The binder covers a mostly helical surface on a cyclase from a Chloroflexota bacterium. Polar side chains lie toward one end of this patch, prolines and alanines in the middle, and a loop leading into a strand along its edge.

The target sequence is: MVKVIVQHRVIDYDRWLPVFTDHESVRRRHGAIGHSISREIADRNSVVIVNEFATVDGARAFSQDPSLPAAMAAGGVDGVPHVWIADDAETRTY

The starting design, a 94-residue minibinder, is: GEEEKEEKLERIIEAFVEIHEEIKELLEEISEGLSPEEKDEVYQKLLEFNQFVFELLRKIEREGEEDAEELIEELREKAQELIREIYEIYRRSR

Structure prediction before any mutation:
Amino acid sequence: MVKVIVQHRVIDYDRWLPVFTDHESVRRRHGAIGHSISREIADRNSVVIVNEFATVDGARAFSQDPSLPAAMAAGGVDGVPHVWIADDAETRTY
Amino acid sequence: GEEEKEEKLERIIEAFVEIHEEIKELLEEISEGLSPEEKDEVYQKLLEFNQFVFELLRKIEREGEEDAEELIEELREKAQELIREIYEIYRRSR
Repeated sequence: MVKVIVQHRVIDYDRWLPVFTDHESVRRRHGAIGHSISREIADRNSVVIVNEFATVDGARAFSQDPSLPAAMAAGGVDGVPHVWIADDAETRTY
Repeated sequence: GEEEKEEKLERIIEAFVEIHEEIKELLEEISEGLSPEEKDEVYQKLLEFNQFVFELLRKIEREGEEDAEELIEELREKAQELIREIYEIYRRSR
């Protein structure tokens, strides 16, 4: 599995969340199979998103989708996102 | 107003979509000739270009008085730089 991990601040989480949710069809078109959203404890407008993709090619294509800059602007993303594309190396449950 | 901002945003997004299609066609022609390291280099430049587009859209939303024609010209110049950089990566490996 491949993860696209994104961290950015948003102006307003409640404004951002519906825009992120509405963009799901674009993520799924590129082979996304799930996501998680985490909000920093100390800064509730700092958001970490982990998207799960079936393939590296899908993850890369999503990251370059031309609808993505517009969605981020509409959702009030505040600053340059930090983005990682990574293979799963180990997953364990305790 | 808000309608004028939306028209400017739409014009920039439309130009970006056209550019994205041009770059996609270029990549389809050359990708088999790129090493894995060269592909990663190209993807980094594409990510930077997407972030540049995002920042243009934020300018319009924040300030509202930007000349869309100037921003589109800036976008196209940046796209030509990107295309040249991709081609240089492709040529260096030959």

The binder's first helix lies against the target around Gln64, Pro66 and Ala70, while its second runs from target Arg60, across Pro69, to the loop bearing Asp78. All structures and effects described here come from computation, not measurement. Each mutant carries one edit and is compared with the template, the best design up to that point.

## Mutant 1: position 43

Changing Tyr43 to Met, in the binder's second helix, decreases predicted affinity. The tyrosine lies against target Arg60 and Gln64. Methionine keeps Arg60 but exchanges Gln64 for Ile85, and binder Leu47 gains contact with target Ser63. A flat ring probably covers these long polar side chains better than a narrow, flexible chain does.

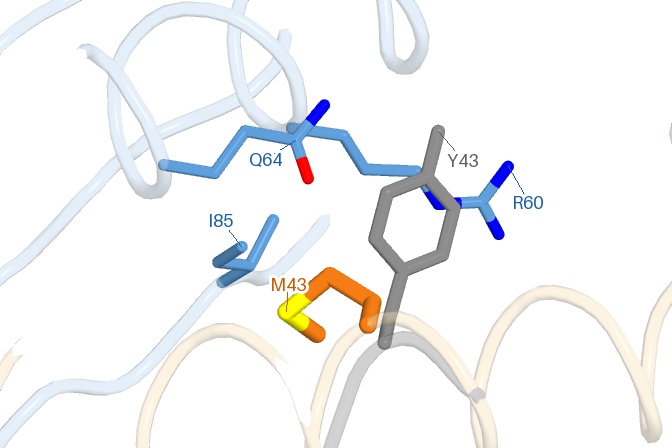
Tyr43 to Met near target Arg60, Gln64 and Ile85, with the old side chain gray, the new one orange and target residues blue. Here and below, any dashes link polar atoms that lie close in one sampled model; some don't hold up in repeat predictions, and the text doesn't count them.

## Mutant 2: position 57

With Leu57 to Phe, the design is expected to be a much weaker binder. Both side chains reach from the second helix to target Pro69 and Ala70, but binder Ile13 now loses Ala70. The larger, rigid ring may fit poorly against these small residues and hold its neighbours away.

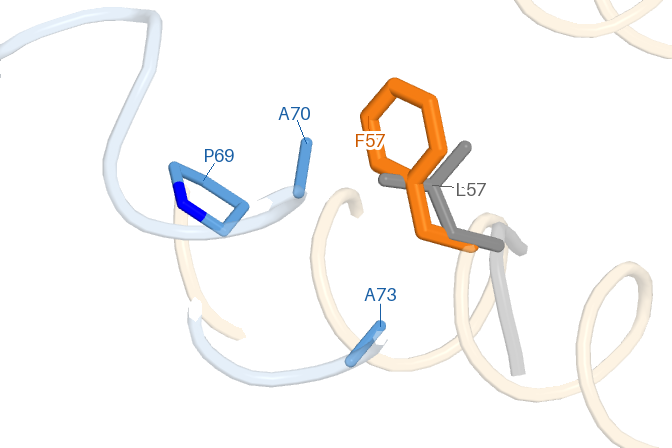
Leu57 to Phe beside target Pro69, Ala70 and Ala73.

## Mutant 3: position 43

Predicted affinity decreases when the edit is Tyr43 to Glu. Glutamate forms a salt bridge with target Arg60 but gives up Gln64, and binder Asn50 no longer rests on target Pro69. Complementary charge apparently cannot make up for the broad surface of the ring.

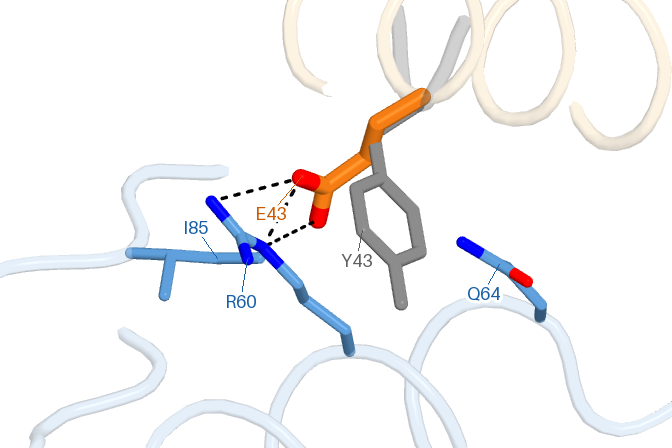
Tyr43 to Glu, shown with target Arg60, Gln64 and Ile85.

## Mutant 4: position 54

Phe54 to Pro brings a large decrease in predicted affinity. The phenylalanine nestles among target Pro69, Met72, Ala73, Val77 and Pro81, whereas the mutant cannot be placed reliably on the target. Proline removes the ring and lacks the backbone NH that a helix needs, so both packing and helix shape may suffer.

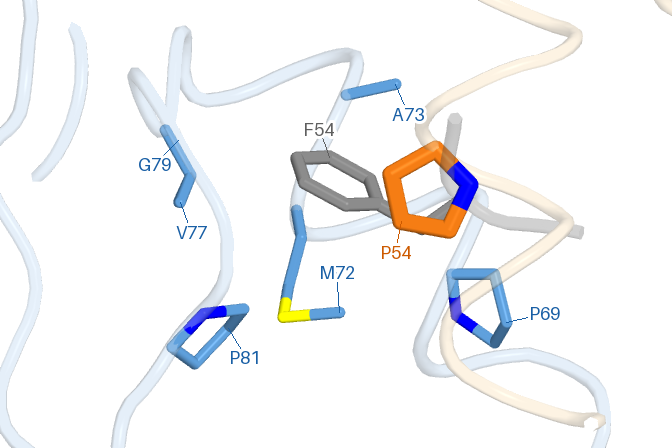
Phe54 to Pro, overlaid on the template's pose, with target Pro69, Met72, Ala73, Val77, Gly79 and Pro81.

## Mutant 5: position 24

Lys24 to Met, in the first helix, gives what is expected to be a stronger binder. Lysine makes no lasting contact with the target, while methionine just grazes Gln64. So light a touch explains little, though a long, uncharged side chain may sit more comfortably at this rim. The template now carries Met24.

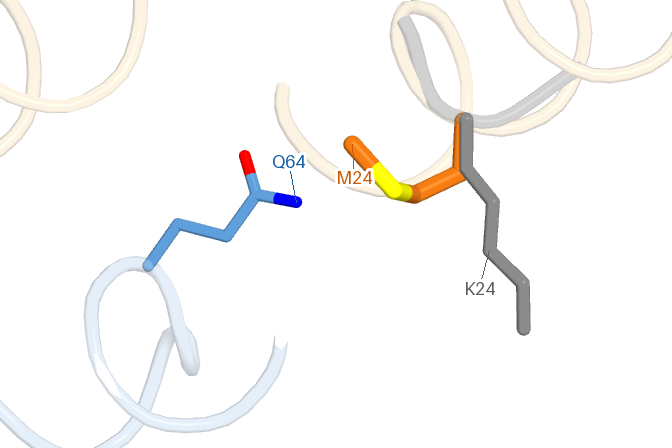
Lys24 to Met near target Gln64.

## Mutant 6: position 54

The edit Phe54 to Tyr decreases predicted affinity. The ring still meets target Pro69, Met72, Ala73 and Val77, and its hydroxyl forms a hydrogen bond to the Val77 backbone, but contact with Pro81 is lost. In this nonpolar hollow, the new bond may not repay the cost of stripping water from the hydroxyl and making room for it.

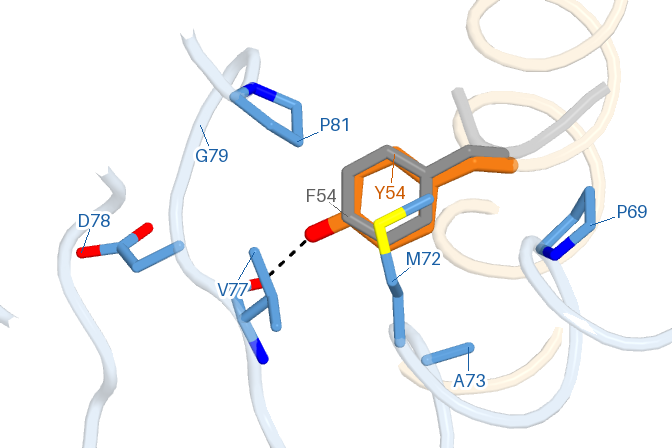
Phe54 to Tyr among target Pro69, Met72, Ala73, Val77, Asp78, Gly79 and Pro81.

## Mutant 7: position 20

A far weaker binder is expected from His20 to Trp, in the first helix. Tryptophan touches target Gln64 and Pro66 just as histidine does, and binder Arg62 even gains a salt bridge with target Asp78. These contacts do not account for the loss, but the indole may be too bulky for the space.

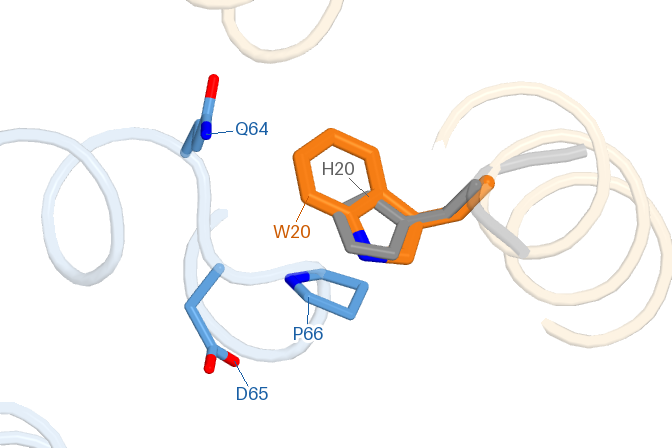
His20 to Trp next to target Gln64, Asp65 and Pro66.

## Mutant 8: position 24

With Met24 to Asn, predicted affinity decreases. The light touch on target Gln64 disappears, although binder His20 gains a hydrogen bond to that residue's backbone. Neither asparagine nor the original lysine stays in contact, which suggests that nonpolar reach matters here. Asparagine is also a poor helix former.

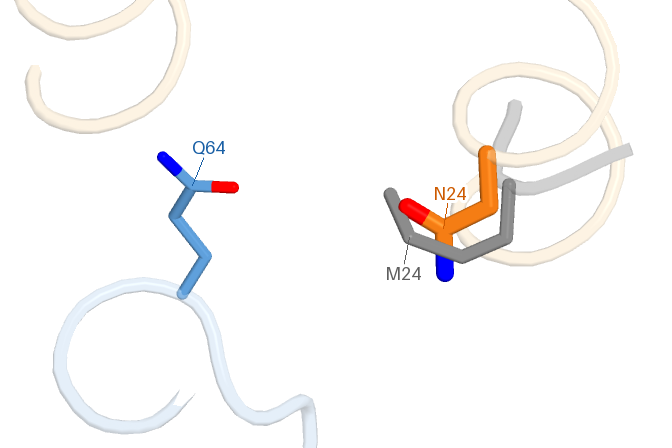
Met24 to Asn, with target Gln64.

## Mutant 9: position 43

Tyr43 to Met, this time alongside Met24, is expected to make a weaker binder. In this template the tyrosine lies on target Arg60 and Ile85, and methionine retains only Arg60. Binder Leu47 again picks up target Ser63. The ring's partners vary between models, but its breadth seems useful in both.

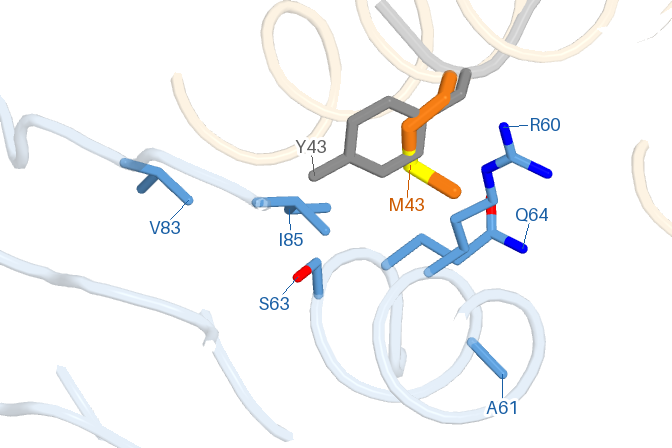
Tyr43 to Met amid target Arg60, Ala61, Ser63, Gln64, Val83 and Ile85.

## Mutant 10: position 46

Leu46 to Gln, in the second helix, leaves predicted affinity about the same. Nonpolar contact with target Gln64 gives way to a hydrogen bond with it, while binder Asn50 loses target Pro69 and binder Phe54 loses target Pro81. The gain and losses may roughly cancel, and the template keeps leucine.

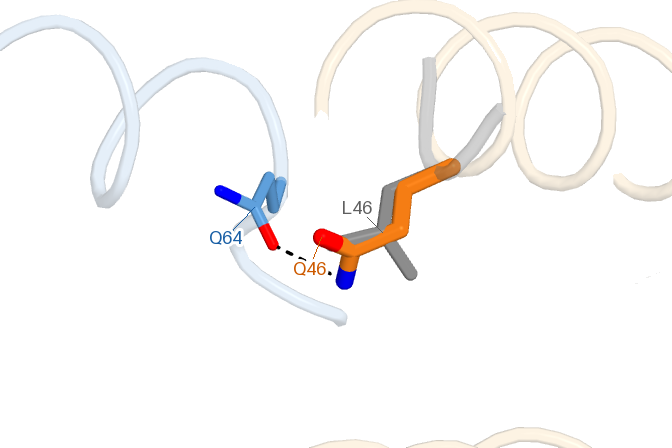
Leu46 to Gln beside target Gln64.

## Mutant 11: position 50

After Asn50 to Leu, predicted affinity is essentially unchanged. These similarly sized side chains both fit against target Gln64 and Pro69, so filling the space may matter more than polarity. Elsewhere, binder His20 gains a hydrogen bond to the target Gln64 backbone, and binder Phe54 loses target Pro81. Asn50 stays.

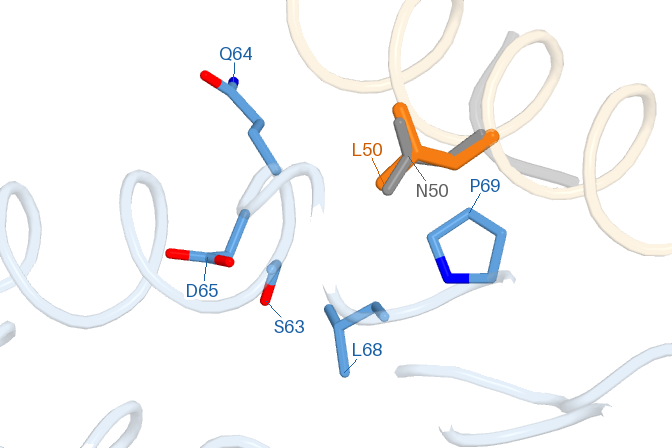
Asn50 to Leu, surrounded by target Ser63, Gln64, Asp65, Leu68 and Pro69.

## Mutant 12: position 40

Asp40 to Glu makes little difference to predicted affinity. Either acid forms a salt bridge from the second helix to target Arg60, whose flexible side chain can presumably adjust to the extra methylene group. The edit is not carried forward.

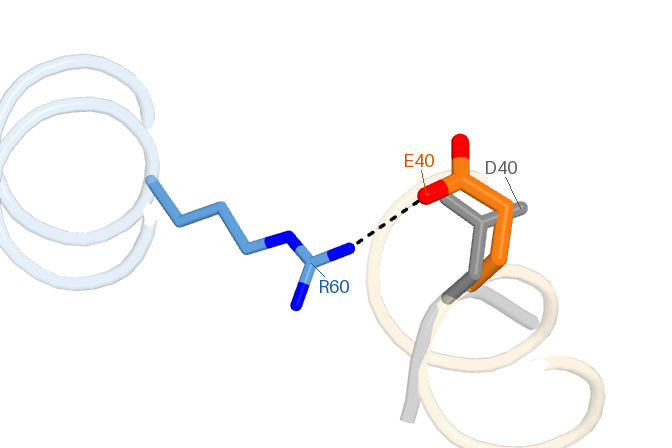
Asp40 to Glu facing target Arg60.

## Mutant 13: position 36

Pro36 to Glu, near the start of the second helix, increases predicted affinity. Proline has no stable contact with the target, whereas glutamate forms a salt bridge with Arg60 and hydrogen bonds to it through the backbone. Binder Lys39 also settles against target Arg60, and binder His20 gains a hydrogen bond to target Gln64. Unlike the glutamate at position 43, this one adds charge without sacrificing an existing contact, which may be why it helps. Glu36 joins the template.

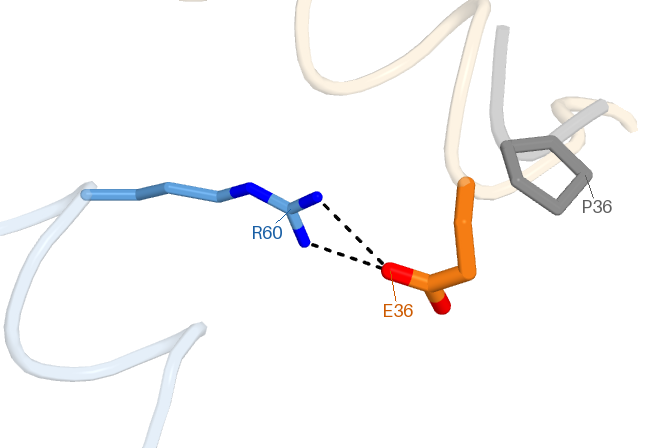
Pro36 to Glu near target Arg60.

## Mutant 14: position 57

On the template containing Glu36, Leu57 to Phe sharply decreases predicted affinity. The ring still touches target Pro69 and Ala70, and binder Asn50 gains a hydrogen bond to the target Ser63 backbone. However, binder His20 loses a hydrogen bond to target Gln64, and target Arg60 loses both its backbone bond with Glu36 and its contact with Lys39. Such distant changes suggest that extra bulk here shifts the whole binder.

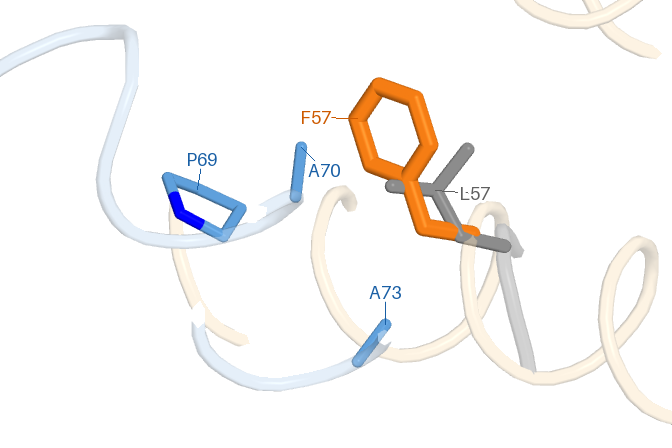
Leu57 to Phe, shown with target Pro69, Ala70 and Ala73.

## Mutant 15: position 47

The mutant with Leu47 to Met, in the second helix, is expected to be a stronger binder. Leucine touches target Val83, and methionine extends to Ser63 as well. Its longer, unbranched chain plausibly fills the gap between the target's helix and strand, outweighing the loss of a hydrogen bond from binder Gln51 to the target Pro81 backbone. Met47 is kept.

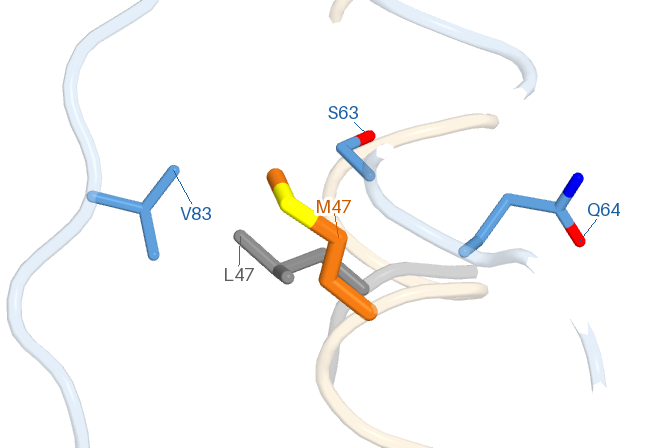
Leu47 to Met among target Ser63, Gln64 and Val83.

## Mutant 16: position 46

Predicted affinity decreases with Leu46 to Met. Methionine lies on target Gln64 as leucine does, but binder His20 loses its hydrogen bond to that residue's backbone. Methionine may disturb the local fit without offering the compensating hydrogen bond that glutamine makes, although the contacts leave the cause uncertain.

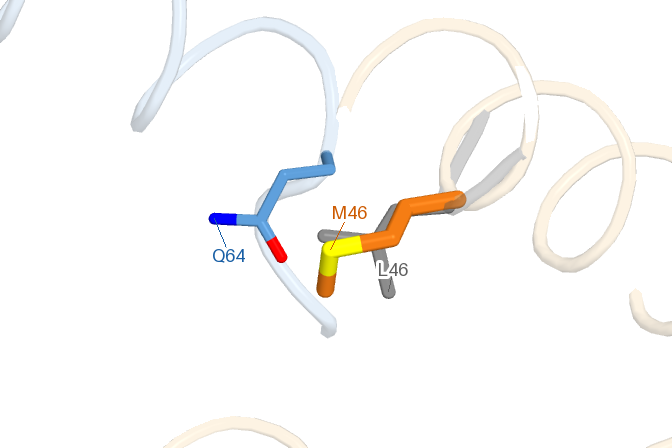
Leu46 to Met beside target Gln64.

## What this target wants

The best design is mutant 15, which combines Lys24 to Met, Pro36 to Glu and Leu47 to Met. It is expected to be a much stronger binder than the starting design, and its interface is modelled with confidence.

Its sequence is: GEEEKEEKLERIIEAFVEIHEEIMELLEEISEGLSEEEKDEVYQKLMEFNQFVFELLRKIEREGEEDAEELIEELREKAQELIREIYEIYRRSR

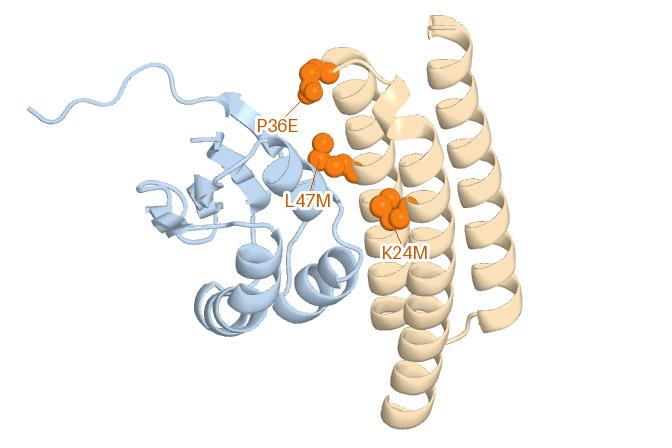
The final complex, with the target pale blue, the binder pale orange and the side chains that differ from the start as orange spheres.

On the nonpolar patch around target Pro69, the predictions favor closely fitted hydrophobic side chains: binder Phe54 in the hollow by target Met72 and Val77, and binder Leu57 against target Ala70. Binder Phe16 and Val53 also cover Pro69, though neither is varied here.

Around target Arg60, they favor Glu at binder position 36, either acid at 40 and the tyrosine ring at 43. Around target Gln64, they favor the compact His20 and the long, nonpolar Met24, with Leu or Gln at 46 and Asn or Leu at 50. Methionine at 47 suits the space between target Ser63 and Val83.

The changes to avoid, by these predictions, are extra bulk at binder positions 20 and 57, proline or a hydroxyl at 54, loss of the ring at 43, Asn at 24 and Met at 46. A new salt bridge or hydrogen bond appears most useful when it leaves the existing packing intact.